# Side-chain preferences of a nanobody against a bacterial tautomerase family protein

A histidine near the end of a helix marked the site studied here, on a bacterial tautomerase family protein, and the third binding loop (CDR3) of a nanobody lay against it. All structures and binding effects described here were predicted by computation, and none was measured in the laboratory.

Target sequence: MPLTTLTMQPGRTGEQKQRILDGVHAALVHAFGIPENDRYQFINEIPRENWDVSRSPNDILVEIKAFSGRSVEAKRELYRAVVRNLEACGVTPQEVFIIVNDLPMENWGIRGGQAACDIDFGFRIDV

Starting nanobody: QVQLVESGGGMVQPGGSLRLSCAASGFAFLFYDMSWVRRAPGKGPEWVSDISGYDGSTWYADSVKGRFTISRDNAKNTLYLQMNSLKPEDTALYYCARITRYGGGPRYHWGQGTQVTVSS

Folding the sequences together gives this model.
């Protein structure tokens, strides 16, 4: 159940943004084995006057909140897949910054106020 | 829903050619590595060829190298296998597959397959 936020400057078209969203989701399916329809992604566009990043104006910050338990190898595969997929979207590897926040299941309130630790998801999280 | 639909199989004489197609839907085809795998009568699955979603790099089993060419058209969400100089041992059900890599190794999502029969 990853929740993903992409932070970038304005200027990309809706089509360009959709392709980027598809690339990040594909990376999550590829590396974390999430269900194809398990999409929970947002784009935050930060106006230039509110942007204080000393890197490229094309930078994308990818923040992924995930259930704890994925291996370091799964995370390495995720980072590689995100960078590869976004390169196909015109974002160079140096312009992608990724953070994975592992959150224990008791810290997720989902499905109408249930703790995620009380829910049977029917898929593997310990990859 | 991920769907892979193979077509283009049939009967052909030894030395002949066939072109298989695989129509993909329900996922962003562009971002995935794709594969052809075949299953001959009474045998387990045999890997045939892979193509990278990243840079289009291709790989082939030794048994088909030089005779088969894998390709993809990302605009049409279609994977292809050009099979030339076909031999009776190429007779098999050919599957298109999407590759992911979680849980320590490759994972495959399979289509239904298309039959290729090479006989005199």
């Amino acid at each position: 159940m990853p929740l993903t936020t992409l932070t970038m400057q304005p200027g990309r078209t809706g089509e360009q943004k959709q392709r980027i969203l598809d690339g990040v989701h594909a990376a999550l399916v590829h590396a974390f084995g999430i269900p194809e329809n398990d999409r929970y992604q947002f784009i935050n566009e930060i106006p230039r006057e509110n942007w204080d990043v000393s890197r490229s104006p094309n930078d994308i910050l990818v923040e992924i909140k995930a259930f704890s338990g994925r291996s370091v190898e799964a995370k390495r595969e995720l980072y590689r897949a995100v960078v590869r997929n976004l390169e196909a979207c015109g974002v160079t590897p140096q312009e992608v910054f990724i953070i994975v926040n592992d959150l224990p299941m008791e810290n997720w309130g989902i499905r109408g106020g249930q703790a995620a630790c009380d829910i049977d998801f029917g898929f593997r999280i310990d990859v | 829903q991920v769907q892979l639909v193979e077509s283009g199989g049939g009967m052909v004489q030894p030395g002949g050619s066939l072109r298989l197609s695989c129509a993909a839907s329900g996922f962003a085809f562009l971002f995935y590595d794709m594969s052809w795998v075949r299953r001959a009568p009474g045998k387990g699955p045999e890997w045939v060829s892979d193509i990278s979603g990243y840079d289009g790099s291709t790989w082939y089993a030794d048994s088909v190298k030089g005779r088969f060419t894998i390709s993809r058209d990302n605009a049409k969400n279609t994977l292809y296998l050009q099979m030339n100089s076909l031999k009776p041992e190429d007779t098999a059900l050919y599957y298109c597959a999407r590759i992911t890599r979680y849980g320590g190794g490759p994972r495959y999502h399979w289509g239904q397959g298309t039959q290729v029969t090479v006989s005199s």

Beside this histidine, target His30, the nanobody's CDR1 covered a patch around target Gly23 and Ala26, while CDR2 reached target Arg84 and Glu87. Each mutant was compared with its parent, the best design up to that point.

## 1. Tyrosine in place of Ile99, phenylalanine in place of Tyr102

In CDR3, Ile99 grazed target His30, and Tyr102 rested on target Gly33. The double mutant was predicted to bind far more weakly and was set aside. It had no reliable bound arrangement, and the effects of the two substitutions could not be separated.

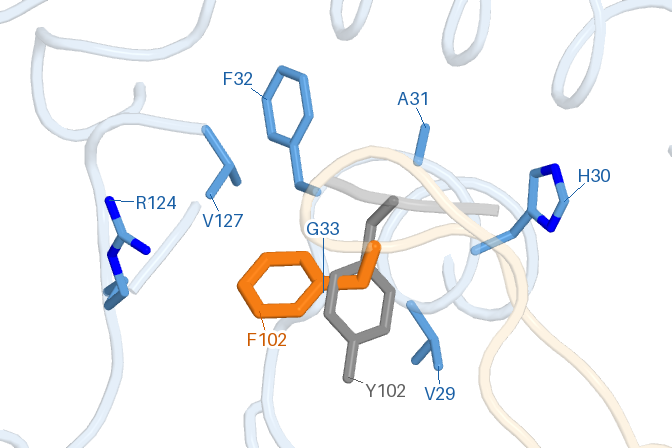
Phenylalanine (orange) in place of Tyr102 (gray), with target residues in blue, including His30 and Gly33. Each close-up shows one of several predicted models, with close polar atoms joined by dashes; the text follows the consensus of the predictions, so the two can differ.

## 2. Isoleucine in place of Phe31, arginine in place of Ile99

Phe31 of CDR1 lay against target Asp22, Gly23, Ala26, Asn85 and Cys89, whereas Ile99 only brushed target His30. Together the substitutions were predicted to destabilize the complex severely, and neither was kept. The mutant could not be placed with confidence, perhaps because of the lost ring, the added charge or both.

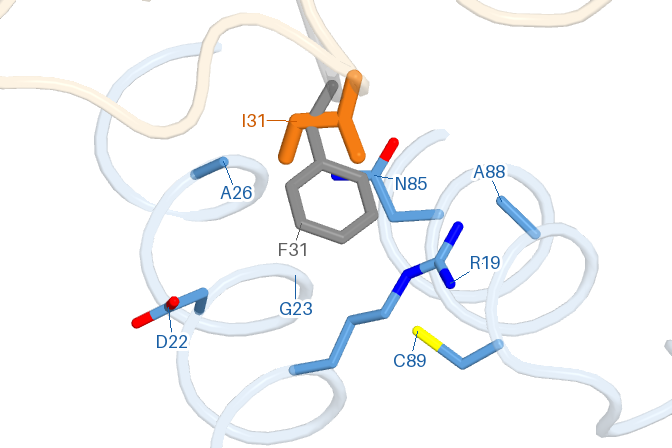
Isoleucine in place of Phe31, overlaid on the parent's pose near target Asp22, Gly23, Ala26 and Asn85.

## 3. Tyrosine in place of Thr100

Thr100 of CDR3 sat against target His30. With tyrosine there, the nanobody was expected to be a much weaker binder, so the parent stood. No convincing complex emerged, possibly because the large ring could not fit where threonine met the helix.

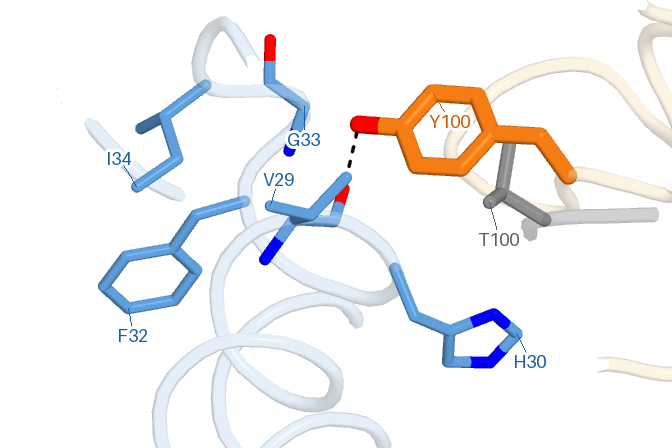
Tyrosine in place of Thr100, near target Val29, His30 and Gly33.

## 4. Serine in place of Gly53

Gly53 of CDR2 had no lasting contact with the target. The serine mutant was predicted to bind more tightly and became the parent. Ser53 touched target Arg84 only lightly, so the gain may instead have come from restricting a flexible loop backbone.

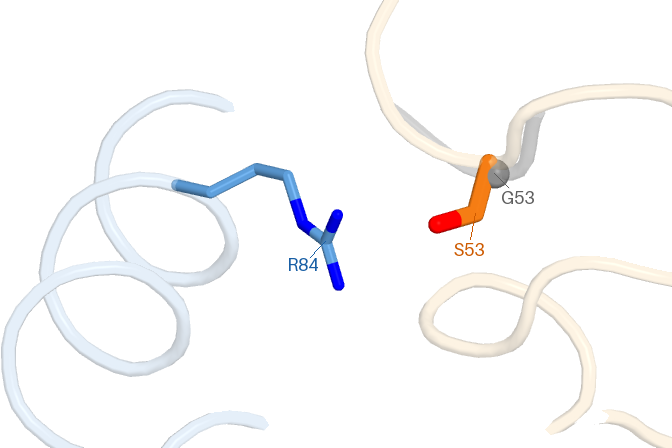
Serine in place of Gly53, near target Arg84.

## 5. Phenylalanine in place of Tyr102

In this parent, nanobody Tyr102 contacted target Ala31 and Gly33. Removing its hydroxyl left predicted binding about the same, and tyrosine was retained. Phenylalanine met target Gly33 and Val127, suggesting that the ring sufficed here and that the substitution at position 99 had been the main liability in mutant 1.

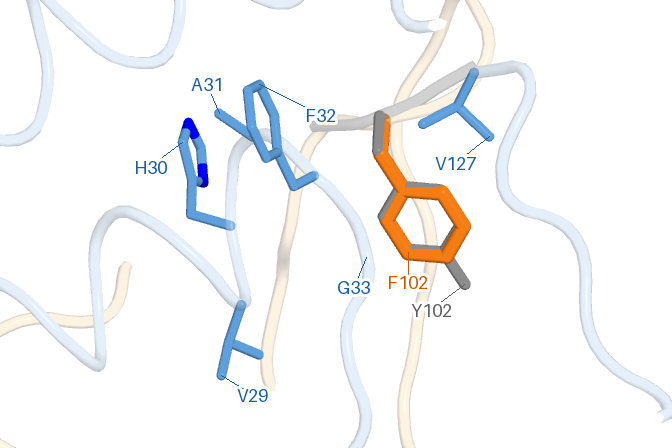
Phenylalanine in place of Tyr102, near target Ala31, Gly33 and Val127.

## 6. Isoleucine in place of Phe31

Nanobody Phe31, which spanned the target helices bearing Gly23 and Asn85, was now replaced alone. The mutant was predicted to bind far more weakly and was dropped. It lacked a dependable pose. Glycine and alanine leave shallow surfaces on helices, which a flat ring probably covered better than branched isoleucine could.

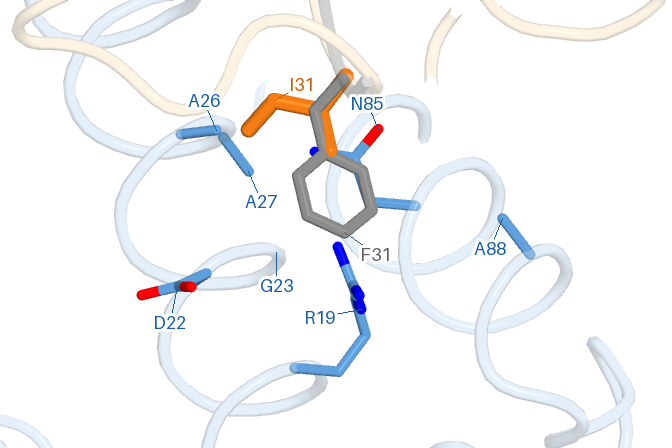
Isoleucine in place of Phe31, superimposed on the parent's pose beside target Gly23, Ala26 and Asn85.

## 7. Histidine in place of Arg101

Arg101 of CDR3 hydrogen-bonded to target His30, backbone to backbone, and lay against both that residue and target Glu77. Histidine was predicted to destabilize the complex greatly and was not adopted. Its contacts could not be assigned reliably, but a short, mostly neutral ring may have been a poor replacement for a long cation reaching toward glutamate.

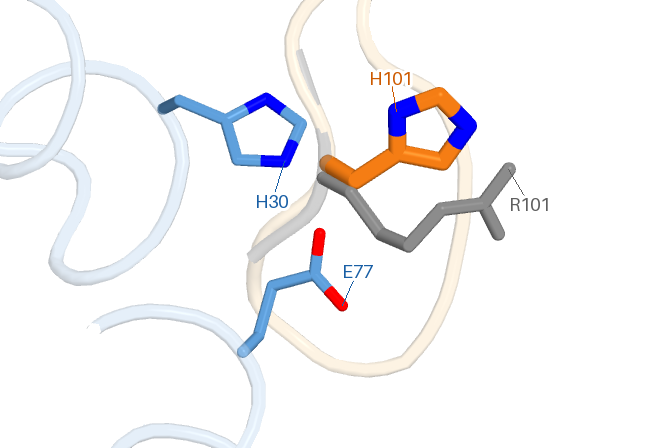
Histidine in place of Arg101, near target His30 and Glu77.

## 8. Phenylalanine in place of Arg98

Arg98 of CDR3 formed a salt bridge with Glu36, in a target loop. A much weaker binder was expected from this substitution, and arginine stayed. No trustworthy pose was found, plausibly because a nonpolar ring offered the carboxylate neither charge nor hydrogen bonds.

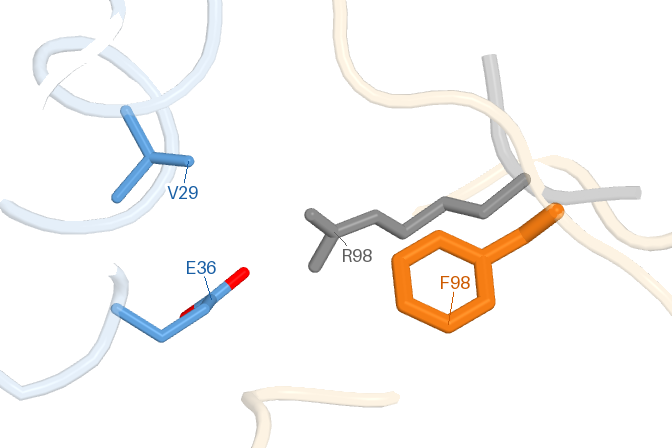
Phenylalanine in place of Arg98, near target Val29 and Glu36.

## 9. Glutamine in place of Tyr54

Tyr54 of CDR2 leaned on target Arg84 and hydrogen-bonded to target Glu87. The mutant was predicted to bind about as tightly as the parent, which was kept. Glutamine preserved the Arg84 contact without the hydrogen bond, implying that neither that bond nor the ring was essential.

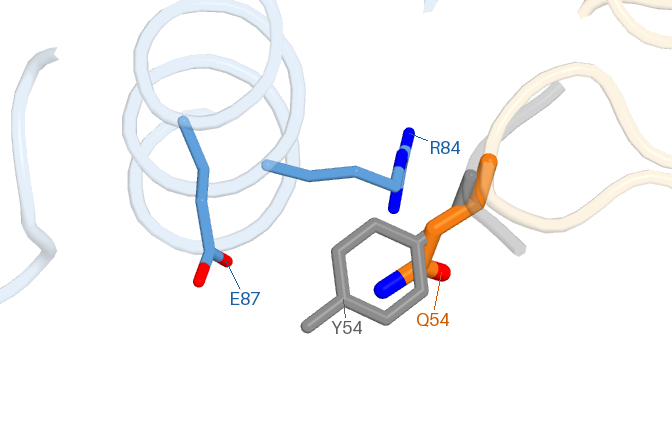
Glutamine in place of Tyr54, near target Arg84 and Glu87.

## 10. Phenylalanine in place of Tyr32

Tyr32 of CDR1 covered target Ala26 and Val29 and hydrogen-bonded to target Glu36. Phenylalanine was predicted to stabilize the complex and was carried forward with Ser53. The ring kept both nonpolar contacts and lost the hydrogen bond, while nanobody Asp33 gained a salt bridge to target Arg84. A better match to the hydrophobic patch, the new bridge or both may have helped.

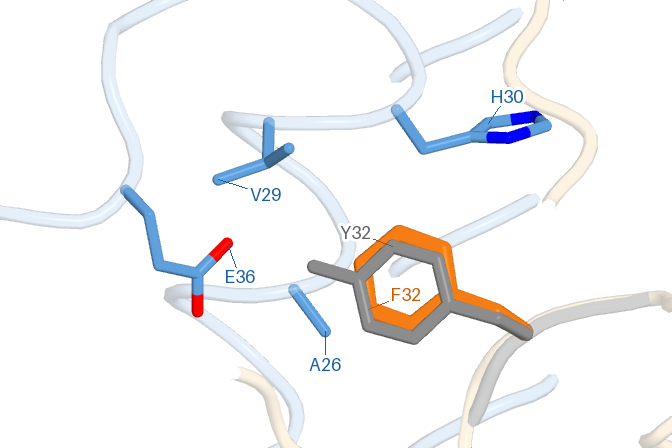
Phenylalanine in place of Tyr32, near target Ala26, Val29 and Glu36.

## 11. Tyrosine in place of Arg98

Nanobody Arg98 still paired with target Glu36 in the new parent. The tyrosine mutant was expected to be a weaker binder and was discarded. Tyr98 made no persistent target contact. Since both aromatic replacements were unfavorable, the charge pair was probably what mattered.

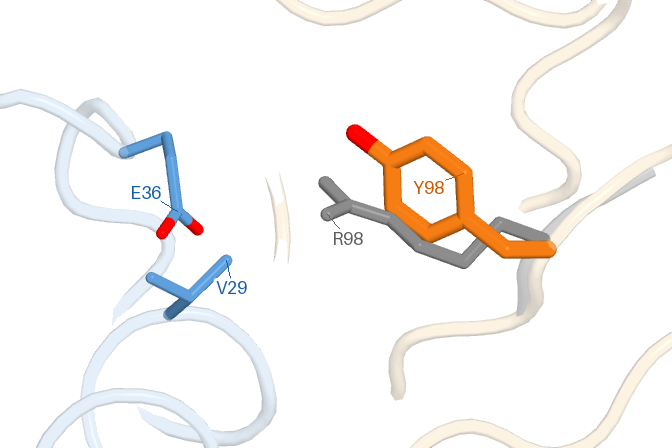
Tyrosine in place of Arg98, near target Val29 and Glu36.

## 12. Valine in place of Ile99

Nanobody Ile99 made only glancing contact with target His30. Shortening it had no appreciable effect on predicted binding, and the parent was unchanged. Valine grazed His30 in the same way, consistent with a position that contributed little directly to the interface.

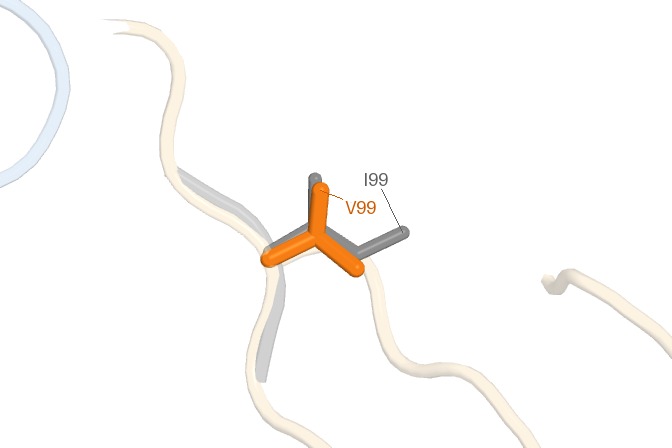
Valine in place of Ile99, with no target residue close enough to be drawn.

## 13. Threonine in place of Arg101

Nanobody Arg101 held the backbone of target His30 and extended to target Glu77. With threonine, the nanobody was predicted to bind more weakly, so arginine remained. Thr101 kept the backbone bond and packing at His30, but the Glu77 contact disappeared, as did the salt bridge from nanobody Asp33. As with histidine, the loss of length and charge was a likely cause.

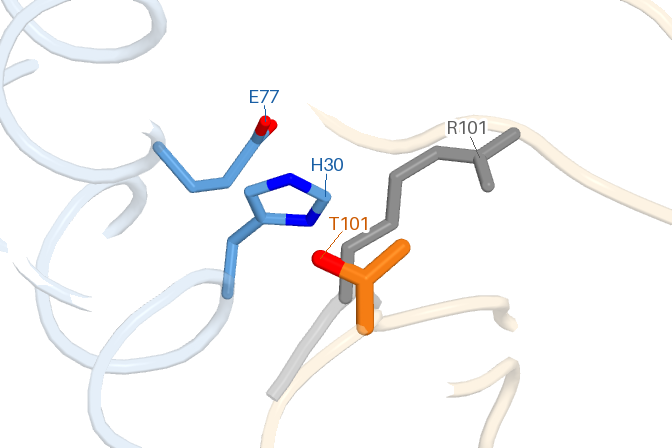
Threonine in place of Arg101, near target His30 and Glu77.

## 14. Leucine in place of Tyr102

Nanobody Tyr102 now shared a backbone hydrogen bond with target His30 and lay along target Ala31, Phe32 and Gly33. Leucine was predicted to destabilize the complex and was not retained. It touched only target Val127, although nanobody Phe32 gained contact with target His30. A flat ring may have been needed to seat this part of CDR3 on the end of the helix.

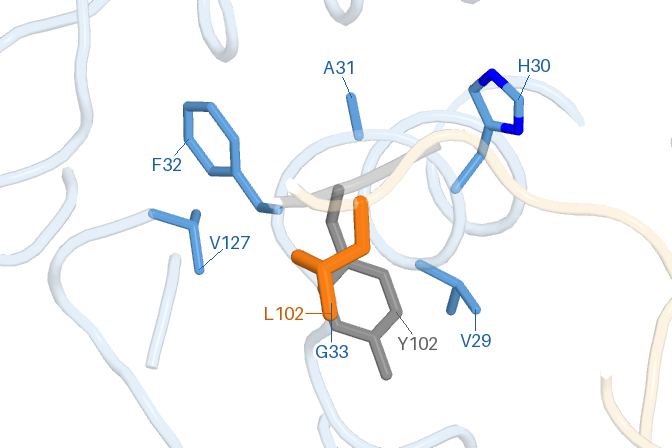
Leucine in place of Tyr102, near target His30, Gly33 and Val127.

## 15. Phenylalanine in place of Tyr102, asparagine in place of Arg107

Within CDR3, Tyr102 engaged the target from His30 to Gly33, while Arg107 had no stable target contact. This mutant was expected to be a stronger binder, and both substitutions were kept. Phe102 reproduced the tyrosine's contacts, Asn107 made no steady ones, and the salt bridge from nanobody Asp33 was lost, so the contacts did not explain the gain. The neutral result of mutant 5 hinted at a role for Asn107, but that parent differed and asparagine was never tested alone.

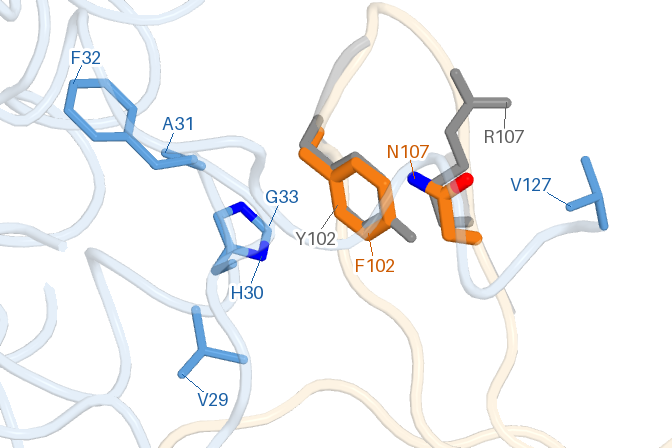
Phenylalanine in place of Tyr102 and asparagine in place of Arg107, with target His30, Ala31, Phe32 and Gly33.

## The best design and the preferences of the site

Best design overall: QVQLVESGGGMVQPGGSLRLSCAASGFAFLFFDMSWVRRAPGKGPEWVSDISSYDGSTWYADSVKGRFTISRDNAKNTLYLQMNSLKPEDTALYYCARITRFGGGPNYHWGQGTQVTVSS

This nanobody, mutant 15, differed from the start by Phe32, Ser53, Phe102 and Asn107. It was predicted to bind far more tightly than the start, with moderate confidence in the modelled interface.

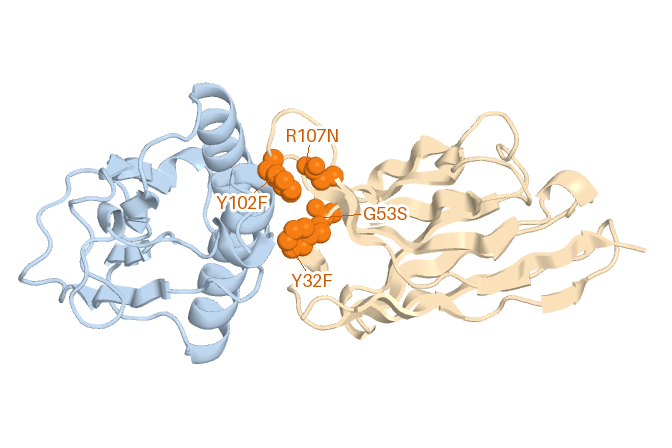
The final complex, with the target in pale blue, the nanobody in pale orange and the side chains that differ from the start as orange spheres.

The predictions favored aromatic rings on the target's small residues: nanobody Phe31 over Gly23 and Ala26, nanobody Phe32 over Ala26 and Val29, and phenylalanine or tyrosine at position 102 against Gly33. They also favored two nanobody arginines, Arg98 paired with target Glu36 and Arg101 reaching target Glu77. Target His30 was held by the backbone of nanobody positions 101 and 102, with compact Thr100 alongside.

Elsewhere on the nanobody, serine was preferred to glycine at 53, glutamine at 54 and valine at 99 were tolerated, and the Asp33 salt bridge appeared dispensable. The predictions argued against aliphatic replacements for the rings at 31 and 102, aromatic residues at 98, a bulky ring at 100, shorter neutral residues at 101 and, less certainly, large side chains at 99.